# Fitting a helical minibinder to a Micrococcales thioesterase

This site mixes greasy side chains and strand backbone with several positively charged arginines. A binder must cover the nonpolar surface without stranding the charges or the backbone's hydrogen-bonding groups.

The target is a thioesterase from Micrococcales: MAASTFEHRVTTADTAAVLGSGDLPVLATPRLINWFERATFATAQTVVEAPQTTVGTVVRIEHLKASTVGAVITVSCSTPISDGRRLIFHVRALDEDGAEIAVGEMHRRVVDSDRFMARFTEATPRPAD

The starting binder has 76 residues: SEEEEEEVYKLLEKIWDFIFDVEDNGVDTVSLEELESIYKLLREILKKFPKNISIRWTAQMAIDYLIVLLEEKENQ

Structure prediction before any mutation:
């Protein structure tokens, strides 16, 4: 049973060719992960209260099928399993034919917003890659 | 390989468990050497899996968080 479900139409801006993650005009895996993160974040917000929020940690996604521009993708995520401050979501994406184009597991960590952001006022610059 | 990727996902889960444990208990519960070893391991994962975006995403997020803990430890 899905806790959240969202539809997305693949645009040219969503493609690997445009995002730079590949050279084909098909839905980019990083965009699909972004769609999953948006779904899991929306669901996570129903189980936390300010000043808490959640941040993404583990991403484990299998992108099983290419989708061309114009395809409508249905993204869904489960109610999370809570393990302390860790929230574990099962996610899936279906095309219009009901085929699974991606499946996976996403983790988020409950953090205090101000405490989390305060650490970055003294952070050492990290490498670009 | 699929076997290598599975082992790396299990390793990444353990690394995140370690990071959360340090966050909960404070940086004085681990050595600077231990934190630096985890950082180097995450960098090696990024080099070994240049095209697996899920692994790279997970490892990069862990690096970003770990850098904050490293700086806190260095200020002790």
């Amino acid at each position: 049973m899905a806790a959240s479900t969202f539809e997305h139409r693949v645009t040219t801006a969503d493609t690997a060719a445009v995002l730079g993650s590949g050279d084909l005009p098909v839905l980019a895996t990083p965009r699909l992960i972004n769609w999953f993160e948006r779904a899991t974040f929306a669901t996570a917000q129903t189980v936390v209260e300010a000043p808490q929020t959640t941040v993404g940690t583990v991403v484990r996604i299998e992108h099983l099928k290419a989708s061309t521009v114009g395809a409508v993708i249905t993204v869904s995520c489960s109610t999370p399993i809570s393990d302390g401050r860790r929230l574990i979501f099962h996610v899936r994406a279906l095309d219009e034919d009901g085929a699974e184009i991606a499946v996976g597991e996403m983790h988020r960590r409950v953090v205090d917003s101000d405490r989390f952001m305060a650490r970055f006022t003294e952070a050492t610059p990290r490498p670009a890659d | 390989s699929e076997e290598e990727e599975e082992e790396v996902y299990k390793l990444l889960e353990k690394i995140w468990d370690f990071i959360f444990d340090v966050e909960d208990n404070g940086v004085d519960t681990v050595s600077l050497e231990e934190l630096e070893s985890i950082y180097k391991l995450l960098r090696e994962i990024l080099k070994k899996f240049p095209k697996n975006i899920s692994i790279r995403w997970t490892a990069q997020m862990a690096i970003d968080y770990l850098i904050v803990l490293l700086e806190e430890k260095e200020n002790q």

All structures here are computed, and every verdict on binding is a prediction drawn from them, with nothing measured. Each mutant is made from, and compared with, the best binder so far, called the incumbent.

## S54A and Q60M

After S54A and Q60M, how well does the binder bind? Probably less well, the model says. Ser54, in the binder's third helix, rests on target Val59 and hydrogen-bonds to the backbone of target Ile61, while binder Gln60 has no lasting partner. The mutant cannot be placed reliably, leaving the cause open.

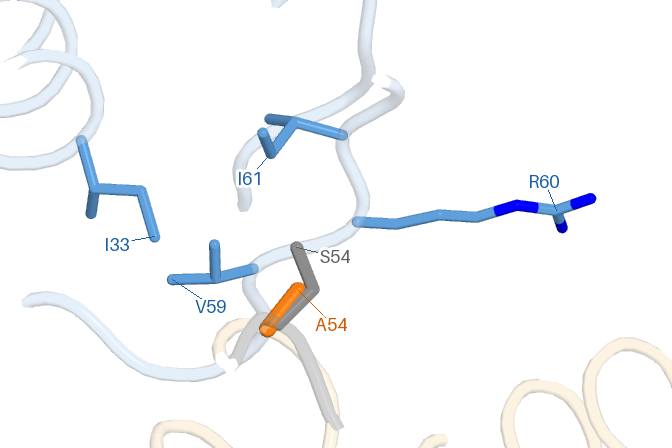
S54A beside target Ile33, Val59, Arg60 and Ile61, with the old side chain gray, the new one orange and target residues blue. Each close-up shows one of several predicted models, with close polar atoms joined by dashes; the discussion ignores those that don't recur across predictions.

## W57L

Does W57L damage binding? It doesn't; predicted binding is stable. Binder Trp57 spans target Ile33, Glu37 and Val59, whereas leucine reaches only Ile33. Binder Met61 settles against target Gly56 and Thr57, perhaps compensating. The incumbent stays.

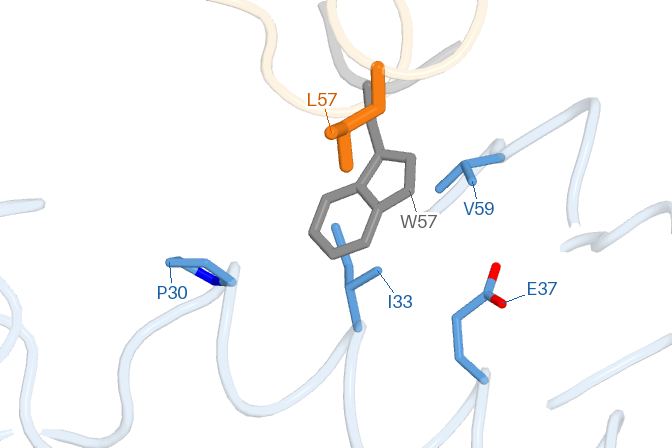
W57L beside target Pro30, Ile33, Glu37 and Val59.

## W16N and S54L

Do W16N and S54L make a weaker binder? Yes, far weaker in the prediction. They remove a first-helix tryptophan lying on target Thr57 and Val58, along with the serine's hydroxyl. No dependable pose emerges to show which change hurts.

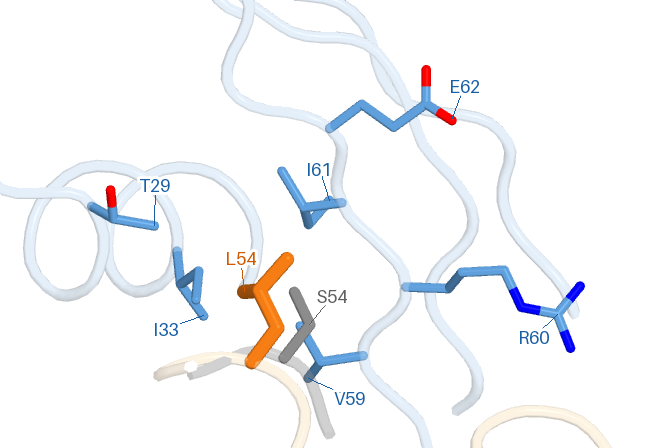
S54L beside target Thr29, Ile33, Val59, Arg60, Ile61 and Glu62.

## W57Y and T58S

How does the W57Y and T58S mutant stack up against the incumbent? Roughly level in predicted binding. In a shifted pose, tyrosine still covers target Ile33 and Val59. Serine keeps the threonine's hydrogen bond to the Val59 backbone but, lacking its methyl, loses target Val58. Neither mutation is kept.

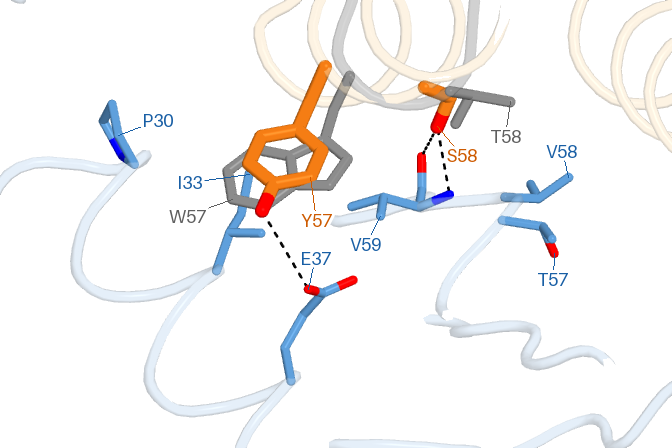
W57Y and T58S beside target Pro30, Ile33, Glu37, Thr57, Val58 and Val59.

## Y9A and W57I

What do Y9A and W57I do to recognition of the target? It is predicted to suffer. Binder Tyr9 normally leans on target Arg60, and the mutant has no trustworthy pose. Since position 57 tolerates leucine, suspicion falls on Y9A, although β-branched isoleucine may also fit poorly.

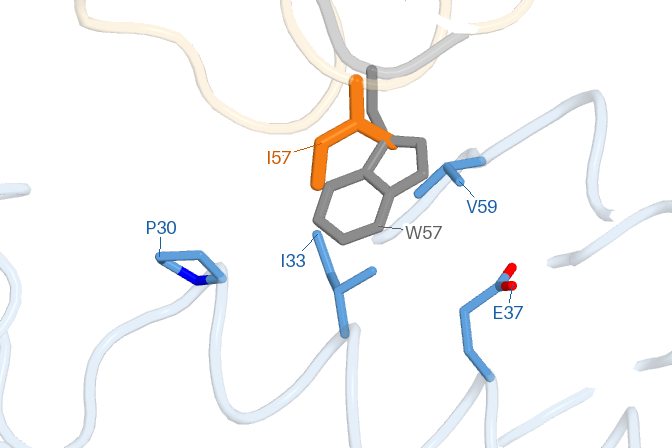
W57I beside target Pro30, Ile33, Glu37 and Val59.

## W16H

What would you expect W16H to do to binding strength? The model strengthens it greatly, and this mutant becomes the incumbent. Histidine gives up target Val58 but stays on Thr57 and hydrogen-bonds to its backbone. As the pose shifts, binder Phe20 gains target Val55 and Val111, and binder Glu13 pairs with target Arg86, though binder Glu23 loses target Arg119. Shedding tryptophan's bulk plausibly lets the first helix seat better.

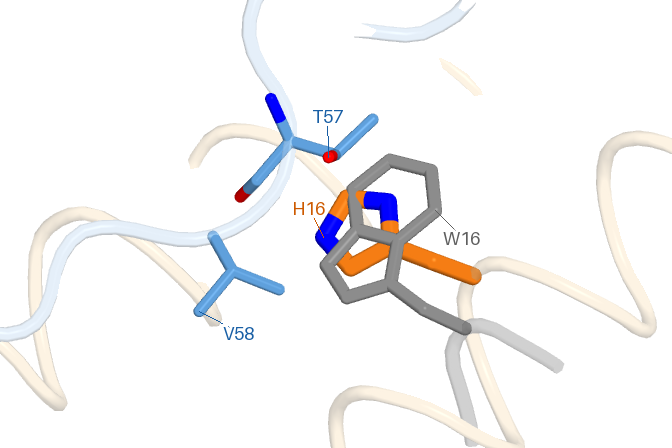
W16H beside target Thr57 and Val58.

## N25D

After N25D, how well does the binder bind? About as well as before, by prediction. Binder Asn25 only grazes target Arg115, and aspartate finds no steady partner, so the added charge seems to go unused. Asparagine stays.

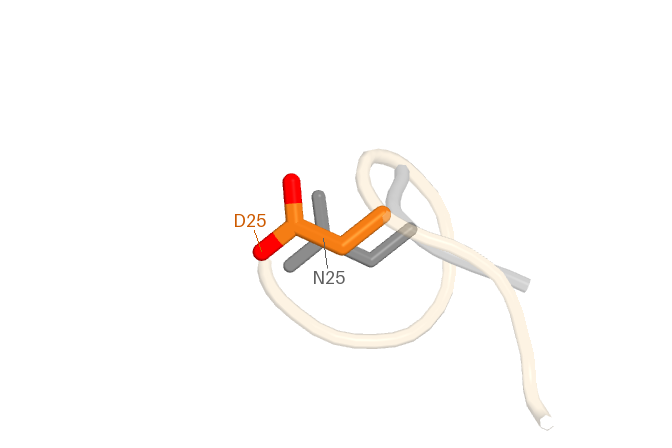
N25D, with no target residue near enough to be drawn.

## E6Y

Does E6Y damage binding? It doesn't; modelled binding holds steady. Binder Glu6 forms a salt bridge with target Arg60, which tyrosine merely brushes. The bridge appears dispensable in this mutant, but the incumbent stands.

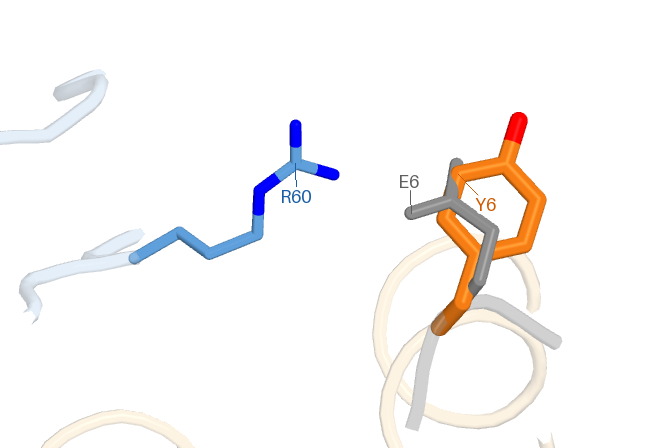
E6Y beside target Arg60.

## M61K and E72V

Do M61K and E72V weaken the binder? No, it is predicted to be stronger, and both enter the incumbent. Lysine only skims target Glu37, Gly56 and Thr57, the last two formerly packed against methionine. Valine trades a salt bridge with target Arg119 for packing on target Glu122 and Ala123. Binder Glu23 regains Arg119, and binder Asn75 hydrogen-bonds to the Glu122 backbone, while binder His16 loses its hydrogen bond. A snugger end to the third helix may explain the gain, but neither mutation is tested alone.

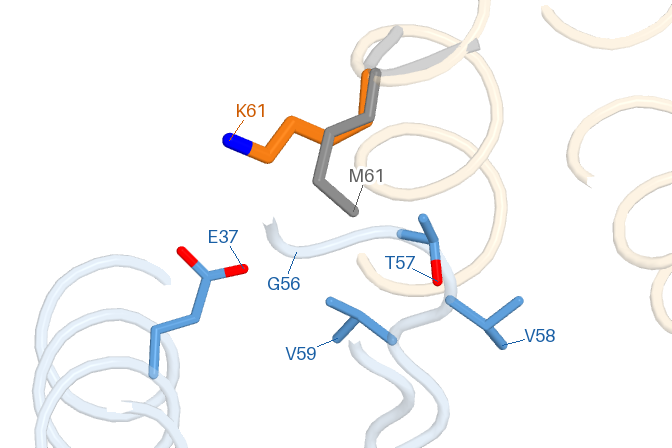
M61K beside target Glu37, Gly56, Thr57, Val58 and Val59.

## H16T

How does H16T stack up against the incumbent? Roughly level in the model. Threonine rests on target Thr57 just as histidine does, suggesting that modest size matters more than the ring. Histidine is retained.

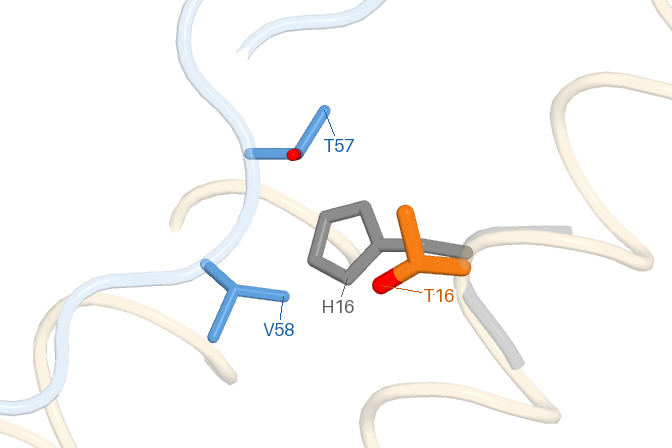
H16T beside target Thr57 and Val58.

## F20N

What does F20N do to recognition? Predicted recognition suffers badly. Binder Phe20 covers target Val55, Thr57, Arg109 and Val111; asparagine keeps only Arg109, adding a hydrogen bond. Binder Asp24 also loses its salt bridges to target Arg109 and Arg115. New bridges elsewhere apparently cannot repay uncovering the greasy patch.

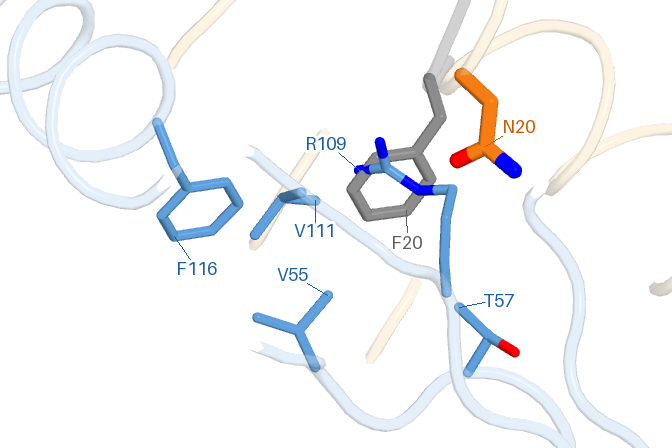
F20N beside target Val55, Thr57, Arg109, Val111 and Phe116.

## D17Y and S54N

What would you expect from D17Y and S54N? Binding probably weakens, according to the model. Binder Asp17 lightly touches target Arg86 and Arg109, while tyrosine holds no contact. Asparagine preserves the hydrogen bond to the target Ile61 backbone and adds packing on Val59 and Ile61. The contacts do not explain the decline, though lost negative charge or crowding could.

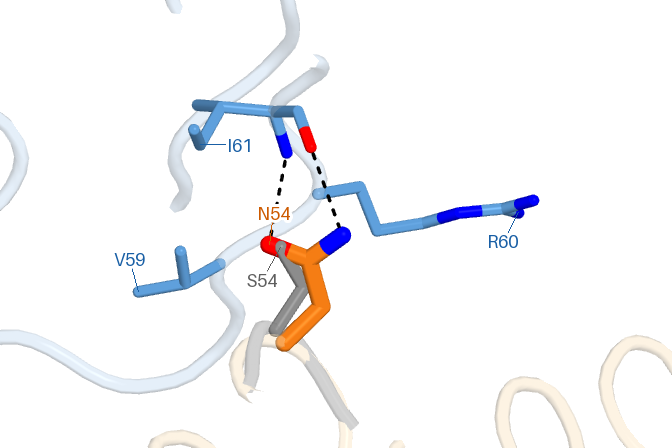
S54N beside target Val59, Arg60 and Ile61.

## K61A and V72K

After K61A and V72K, how well does the binder bind? Less well, the model predicts. Alanine, like the lysine it replaces, hardly engages the target. The new Lys72 lies against target Arg119, abandoning valine's hold on Glu122 and Ala123, and binder Glu71 and Asn75 lose their contacts there too. Position 72, with like charges now adjacent, is the likelier cause, though unproven.

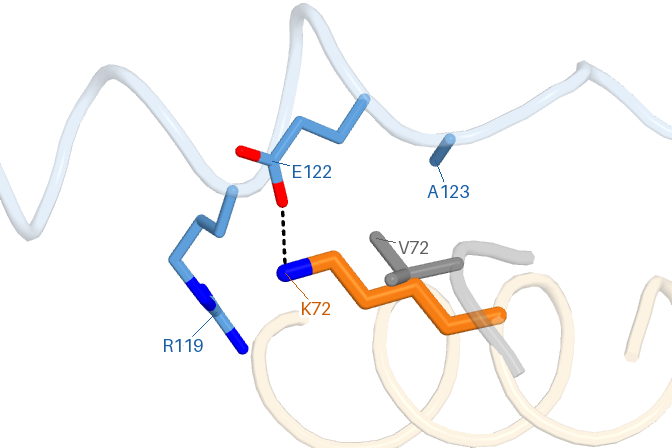
V72K beside target Arg119, Glu122 and Ala123.

## E13I and S54G

Do E13I and S54G damage binding? They don't; predicted binding improves, and both join the incumbent. Isoleucine stays on target His107, surrendering the Arg86 salt bridge but removing a negative charge near target Glu105. Glycine loses the hydrogen bond to target Ile61 and only brushes Val59. Binder Tyr9 now packs against target Val58 and Val59 and hydrogen-bonds to the Val59 backbone. Less repulsion, more room or both may be responsible.

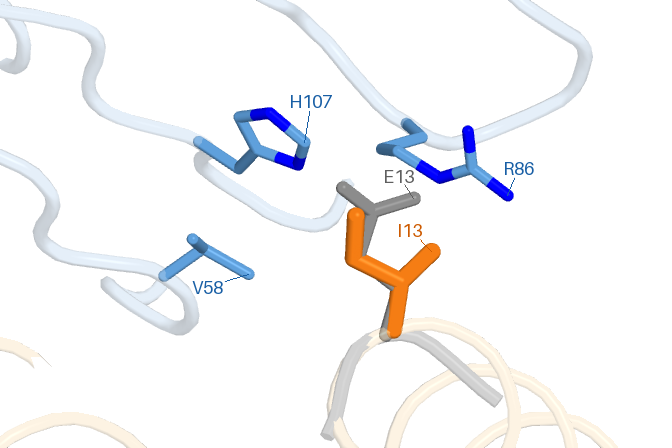
E13I beside target Val58, Arg86 and His107.

## Y65K and V68A

Do Y65K and V68A make a weaker binder? Yes, much weaker by prediction. Binder Tyr65 covers target Val55 and Phe116 and hydrogen-bonds to the Gly56 backbone; lysine just grazes Phe116. Alanine loses valine's grip on target Arg119 and Phe120. Stripping this hydrophobic cluster probably drives the loss, with each mutation's share unknown.

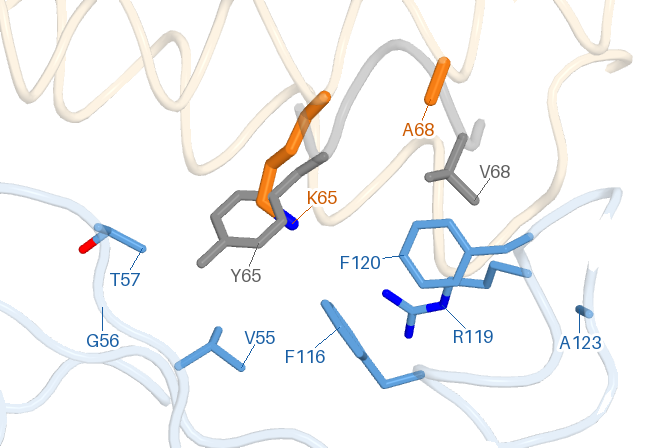
Y65K and V68A beside target Val55, Gly56, Thr57, Phe116, Arg119, Phe120 and Ala123.

## Y9I and E23A

How does the Y9I and E23A mutant stack up? Far behind the incumbent in predicted binding. Isoleucine keeps target Arg60 but loses tyrosine's packing and hydrogen bond at Val58 and Val59. Alanine retains a backbone hydrogen bond to target Arg119 but forfeits the salt bridges to Arg115 and Arg119 and packing on Phe116. Either loss could matter.

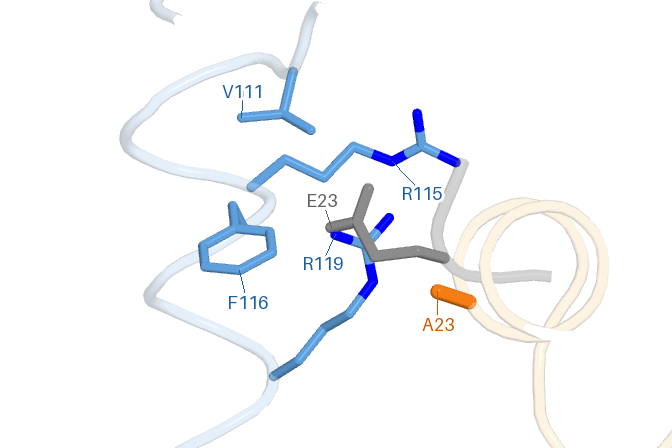
E23A beside target Val111, Arg115, Phe116 and Arg119.

## E6L

What does E6L do to recognition? It suffers in the model. Leucine scarcely reaches target Arg60, ending the salt bridge, and binder Glu23 loses target Arg115. Tyrosine gave up the same Arg60 bridge harmlessly in an earlier incumbent, so that loss alone is an incomplete explanation.

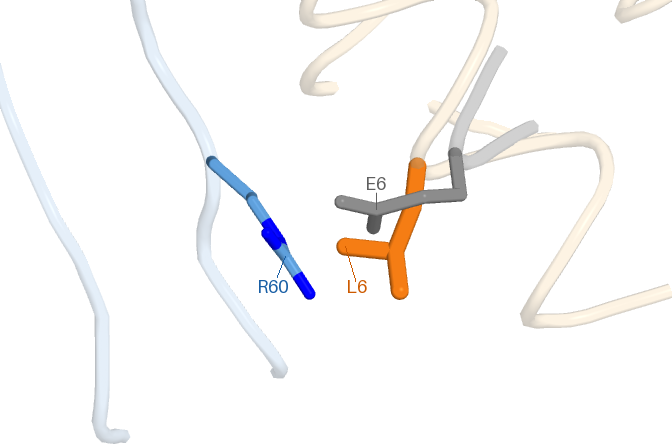
E6L beside target Arg60.

## What this target wants

The best design carries E13I, W16H, S54G, M61K and E72V. It has a confidently modelled interface and is predicted to bind far better than the start.

Its sequence is: SEEEEEEVYKLLIKIHDFIFDVEDNGVDTVSLEELESIYKLLREILKKFPKNIGIRWTAQKAIDYLIVLLEVKENQ

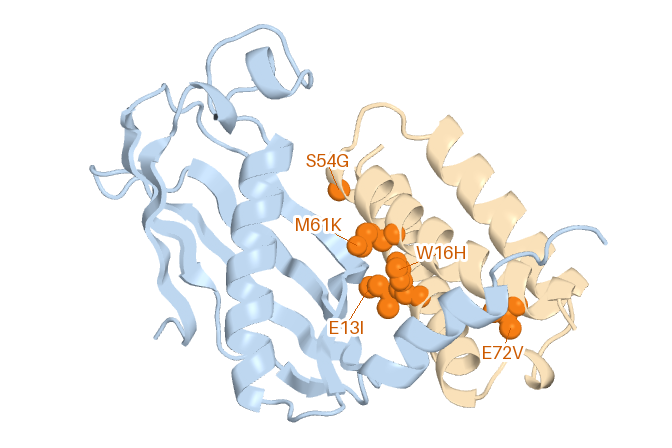
The final complex, with the target pale blue, the binder pale orange and side chains that differ from the start as orange spheres.

The predictions favor a hydrophobic core built on binder Phe20, the clearest single requirement, with Tyr65 and Val68 covering the target's Val55, Phe116 and Phe120 alongside it. Binder Tyr9 and Thr58 satisfy the target's Val59 backbone, and Ile53 covers Pro30 and Ile33. Acids at binder positions 6, 17, 23 and 24 meet the surrounding arginines.

They also favor histidine or threonine at binder position 16 and, with evidence only from paired mutations, isoleucine at 13, glycine at 54, lysine at 61 and valine at 72. Position 57 accepts tryptophan, leucine or tyrosine. The models argue against tryptophan at 16, a small polar residue at 20 and leucine at 6, and more tentatively against enlarging 54, placing lysine at 72 or stripping the side chains at 9, 23, 65 and 68.